# Fitting a minibinder to a Streptomycetaceae hydrolase

The surface this binder covers, on an alpha/beta fold hydrolase from Streptomycetaceae, is largely helical, mixing aromatic and aliphatic side chains with charged ones. The binder is a 91-residue helical miniprotein. All structures and outcomes here come from computation, and none has been measured.

Target sequence: MTDLYCFPHSGGFSYQFRALGQVIAPLSPRPVDYPKVGARDGSPEGVGDFVRRWLASCDGVDFGGACLYGQSLGGLMAFEAAVQLEQRGTPAAGVVIAAALPFSHSAMPRLDYELCSQEELLDWSFGTVQGREPSGAEREVFRWLSPRLRRDLRMYAGYTPDGRLDLTPALVLQATGDRVCPPPTQHYWAERISRLDWREIDAGHLFHMDAPAVTAAAVRDWRST

Starting binder sequence: MVEVEEIKNKEKIREYGEYLDEKLLKAVINMLVKEGLDITDEDYEEFKKMLDTPEGKAELLVKLLYFMFGMGMQEEQVELVNYLEKKKEEK

In the starting model, binder residues Leu37, Ile39, Asp43, Phe47, Lys63 and Phe67 gather around the target's Trp144. Binder Met71 and Met73 rest against target Phe13 and Tyr15, respectively, while binder Glu75 and Glu76 form salt bridges with target Arg18. Each variant is made from and compared with the current lead, initially this design.

## 1. p.Phe67Tyr

What happens when binder Phe67, in helix 5, gains a hydroxyl?

Result: The variant ranks far lower. Phenylalanine lies against the target's Val141 and Trp144, whereas the tyrosine variant cannot be placed reliably. Burying a polar group among these hydrophobic side chains may be costly.

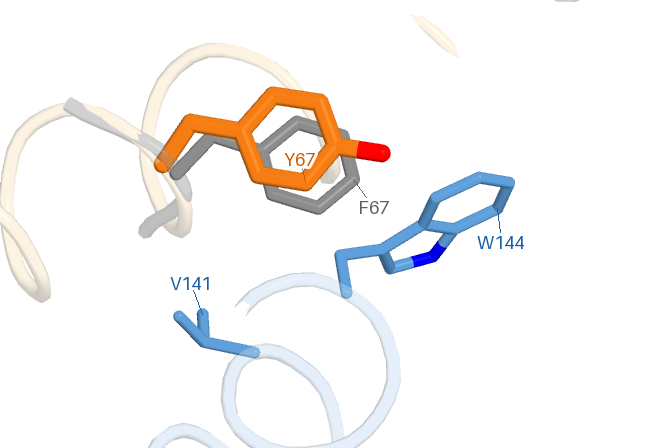
The p.Phe67Tyr substitution beside target Val141 and Trp144, with the old side chain gray, the new one orange and target residues blue. In every panel, a dashed line is a polar contact in that particular model; the text counts only contacts that most of the models share.

## 2. p.Gly72Val

How does valine fare in place of the binder's loop residue Gly72?

Result: It ranks far lower. The glycine only grazes target Tyr15, Gln16 and Arg18, yet with valine no dependable complex emerges. The loop may need glycine's small size or backbone freedom.

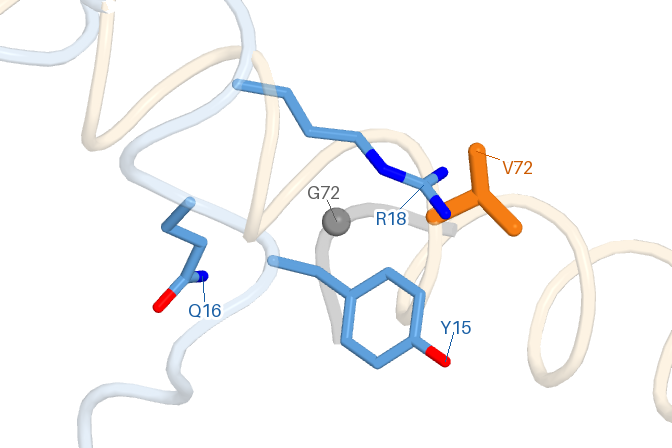
The p.Gly72Val variant overlaid on the earlier design's pose, with target Tyr15, Gln16 and Arg18.

## 3. p.Gly36Ile

What does isoleucine do at Gly36, in another binder loop?

Result: This design falls far below the current lead. Glycine makes only glancing contact with target Phe13, Lys36 and Arg148, and the variant's placement is uncertain. A branched side chain may distort the loop that carries binder Leu37.

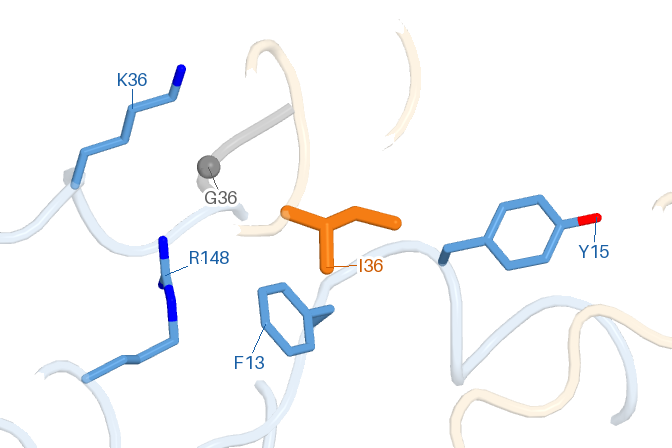
The p.Gly36Ile substitution with target Phe13, Tyr15, Lys36 and Arg148.

## 4. p.Phe67Ser

What if binder Phe67 shrinks to serine?

Result: The ranking is far lower. No trustworthy binding arrangement is predicted, plausibly because a short, polar side chain cannot replace the ring's packing against target Val141 and Trp144.

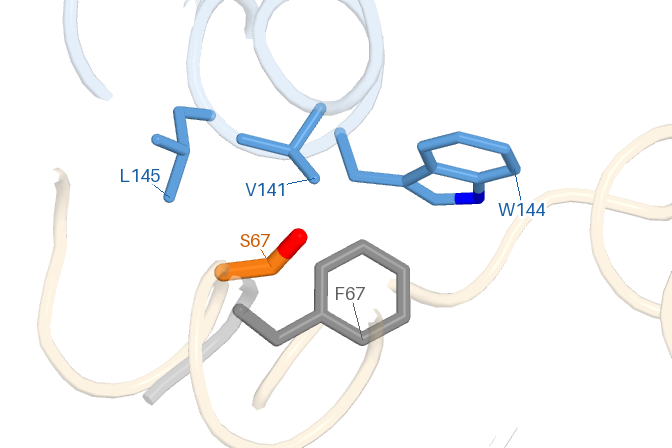
The p.Phe67Ser variant overlaid on the earlier design's pose, with target Val141, Trp144 and Leu145.

## 5. p.Met71Leu

How does leucine compare with Met71 in the binder's helix 5?

Result: Leucine ranks far lower. Methionine sits against target Phe13, while the variant finds no convincing position on the target. Both residues are hydrophobic, so methionine's reach or unbranched shape may be what matters.

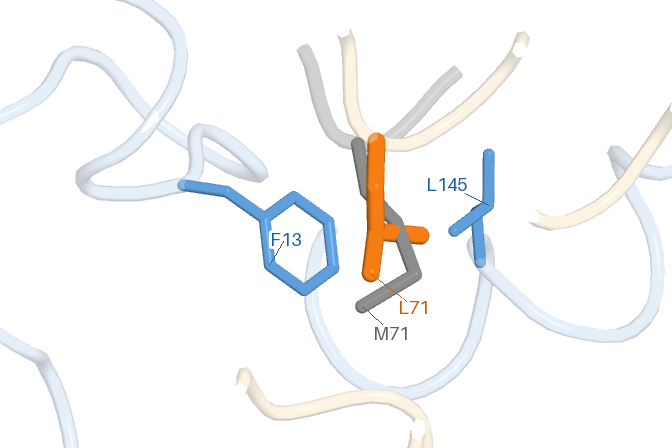
The p.Met71Leu substitution near target Phe13 and Leu145.

## 6. p.Tyr66Ala

What follows from trimming binder Tyr66, also in helix 5, to alanine?

Result: The variant ranks higher and becomes the current lead. Alanine touches target Ala137 and Val141, as tyrosine did, and binder Glu75 gains packing against target Arg18. The ring seems dispensable, and removing it may let the helix settle more comfortably.

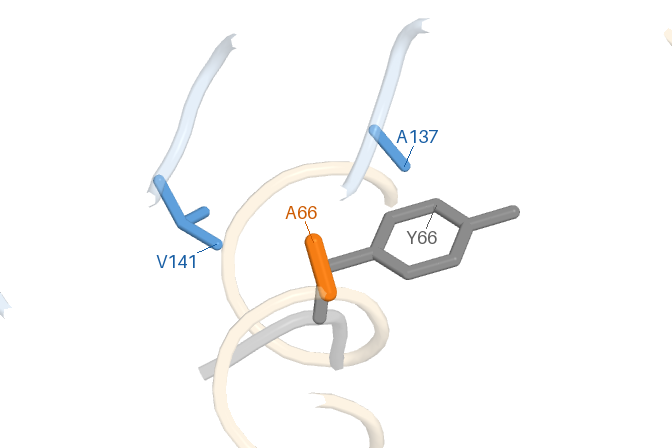
The p.Tyr66Ala substitution beside target Ala137 and Val141.

## 7. p.Asn9Asp/p.Gly70Leu

What happens when binder Asn9, in a loop, becomes aspartate and Gly70, in helix 5, becomes leucine?

Result: Together they rank higher, and both are carried forward. Position 9 has no lasting target contact before or after. In the preceding lead, Gly70 only brushes target Phe13, Gln16 and Leu145. Leucine nestles against target Phe126, Glu138 and Leu145 and makes a backbone hydrogen bond to Gln16, as glycine did in the starting model. Binder Lys63 also gains contact with target Val141. Filling vacant space with leucine is a plausible explanation, but neither substitution is tested alone.

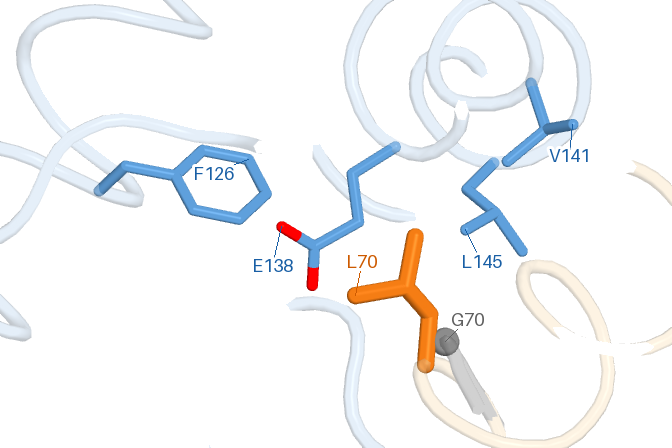
The p.Gly70Leu substitution among target Phe126, Glu138, Val141 and Leu145.

## 8. p.Glu75Phe

How does an aromatic ring serve in place of Glu75, in the binder's helix 6?

Result: It ranks lower. Glutamate forms a salt bridge with target Arg18 and a hydrogen bond with Gln22, and phenylalanine touches both residues without making either bond. Packing also shifts around target Trp144, and binder Lys63 approaches the similarly charged target Arg143. Nonpolar contact apparently does not repay the lost polar interactions.

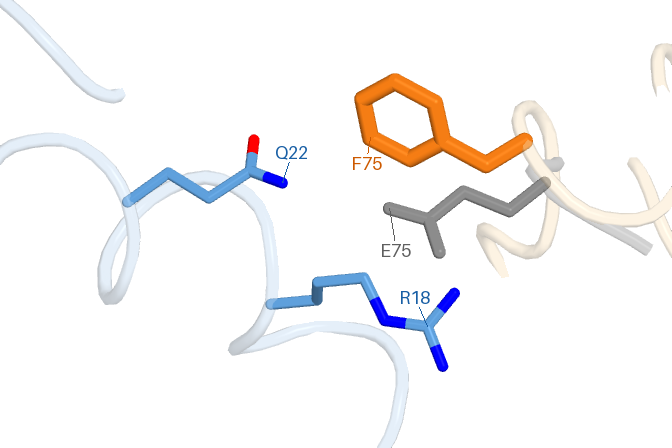
The p.Glu75Phe substitution with target Arg18 and Gln22.

## 9. p.Gly17Ala

What does alanine do at Gly17, in the binder's helix 2?

Result: The ranking is essentially unchanged, and the current lead stays. Neither residue holds a contact with the target. Alanine generally favors helices, but no benefit appears at this modelled interface.

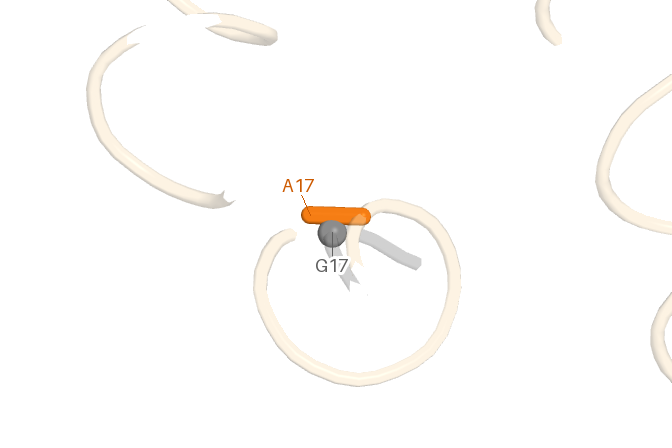
The p.Gly17Ala substitution, with no target residue near enough to draw.

## 10. p.Met73Lys

What if the binder's loop residue Met73 becomes lysine?

Result: The variant ranks far lower. Lysine keeps methionine's contact with target Tyr15 but brings a positive charge close to target Arg18. Binder Glu75 loses its packing against that arginine, and binder Leu37 parts from target Trp144 and Leu145, although binder Asp38 gains contact with target Lys36. Charge repulsion may be unsettling the wider interface.

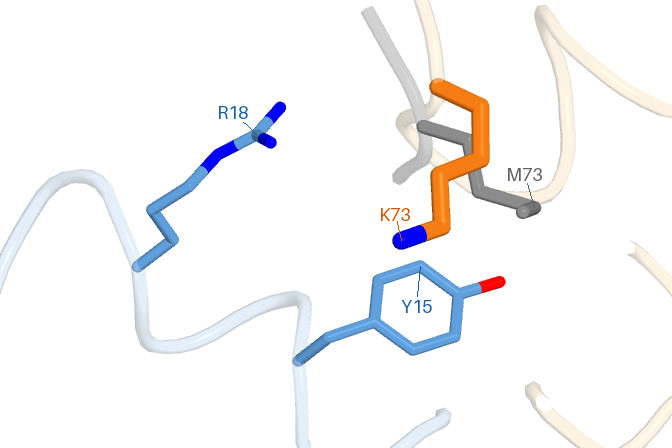
The p.Met73Lys substitution beside target Tyr15 and Arg18.

## 11. p.Met71Asn

How does a polar amide fare at binder position 71?

Result: Asparagine ranks far lower than methionine. It trades packing against target Phe13 for a backbone hydrogen bond to target Gln16, while binder Asp43 loses its hydrogen bond and packing with target Trp144. The new bond seems a poor exchange for methionine's long hydrophobic side chain.

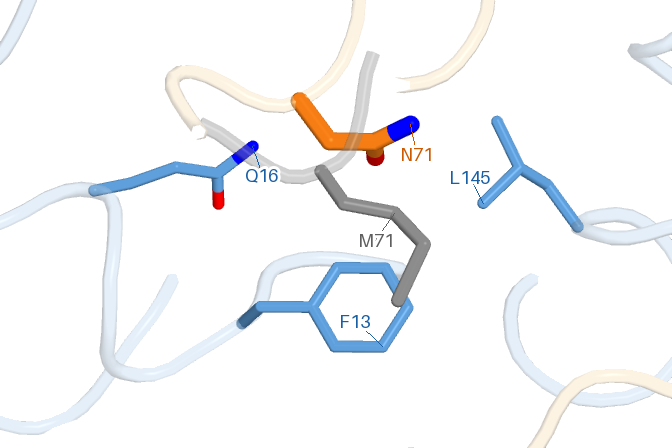
The p.Met71Asn substitution with target Phe13, Gln16 and Leu145.

## 12. p.Met71Ile/p.Glu76Trp

What comes of pairing isoleucine at binder position 71 with tryptophan at position 76, in helix 6?

Result: The pair ranks lower. Isoleucine still meets target Phe13. Tryptophan gives up glutamate's salt bridge to target Arg18 and only skims Tyr15, where glutamate had packed. Binder Leu37 also exchanges target Trp144 for Phe13. The missing salt bridge and the branching at 71 could each contribute, and their effects cannot be separated.

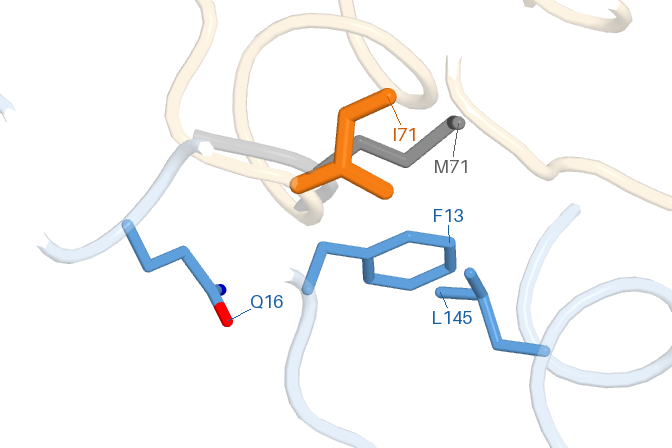
The p.Met71Ile substitution with target Phe13, Gln16 and Leu145.

## 13. p.Phe67Met

How does methionine compare with the binder's Phe67?

Result: It ranks higher, giving a new current lead. Methionine preserves the contacts with target Val141 and Trp144. Binder Asp38 gains a backbone-to-backbone hydrogen bond with target Trp144 and rests against Pro147, and binder Leu37 reaches target Phe13. Binder Glu75 loses its hydrogen bond to target Gln22, and binder Glu76 its contact with target Tyr15. Alongside tyrosine and serine, this suggests that position 67 needs nonpolar bulk, with flexibility perhaps helping the neighboring loop to fit.

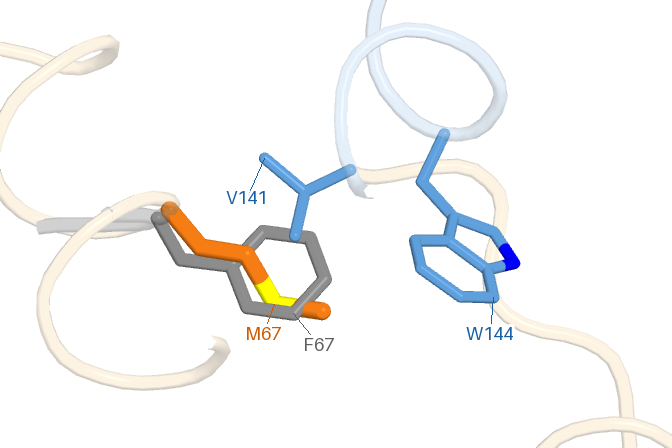
The p.Phe67Met substitution against target Val141 and Trp144.

## 14. p.Phe69Leu

What happens when leucine replaces Phe69 in the binder's helix 5?

Result: The two designs rank about level, so phenylalanine stays. It lightly touches target Arg132 and Glu138, and leucine just grazes Glu138, suggesting a peripheral position.

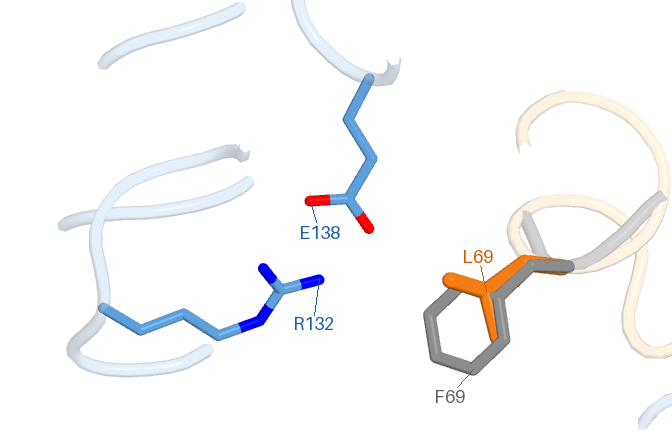
The p.Phe69Leu substitution near target Arg132 and Glu138.

## 15. p.Val33Lys

What does lysine do in place of Val33, in the binder's helix 3?

Result: The ranking hardly moves, and the substitution is not kept. Valine's backbone hydrogen bond to target Lys36 gives way to a marginal contact. The contacts do not explain why this loss is tolerated.

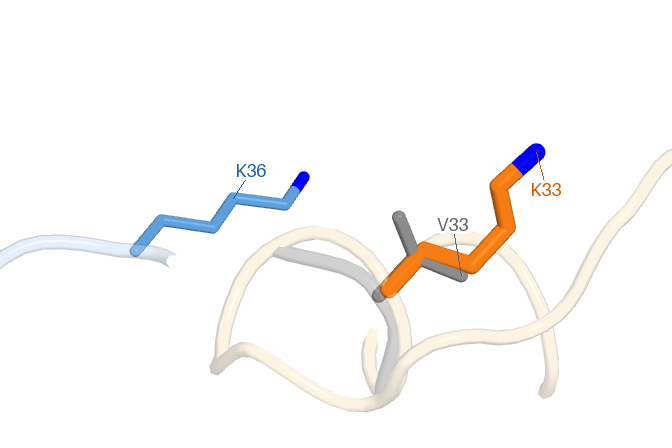
The p.Val33Lys substitution beside target Lys36.

## What this target wants from a binder

The best design overall is variant 13, which carries p.Asn9Asp/p.Tyr66Ala/p.Phe67Met/p.Gly70Leu. It ranks far higher than the start, and its interface is predicted with confidence.

Final binder sequence: MVEVEEIKDKEKIREYGEYLDEKLLKAVINMLVKEGLDITDEDYEEFKKMLDTPEGKAELLVKLLAMMFLMGMQEEQVELVNYLEKKKEEK

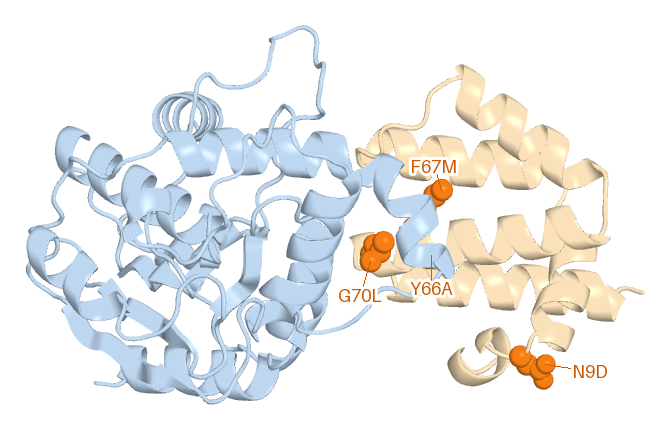
The final complex, with the target pale blue, the binder pale orange and side chains that differ from the start as orange spheres.

The predictions favor a mostly hydrophobic cradle for target Trp144, built from binder Leu37, Ile39, Phe47 and Met67, with hydrogen bonds from Asp43 and the backbone of Asp38. Along binder helix 5, they favor small alanine at 66 and flexible, nonpolar methionine at 67 and 71. Leucine at 70 adds packing toward target Phe126 and Leu145, though its support comes from a paired substitution. Around target Tyr15 and Arg18, the preferred binder keeps uncharged Met73, acidic Glu75 and, less certainly, Glu76.

The predictions disfavor branched replacements for binder Gly36 and Gly72, hydroxyl-bearing residues at 67, leucine or asparagine at 71, and either adding positive charge or removing negative charge beside the target's Arg18.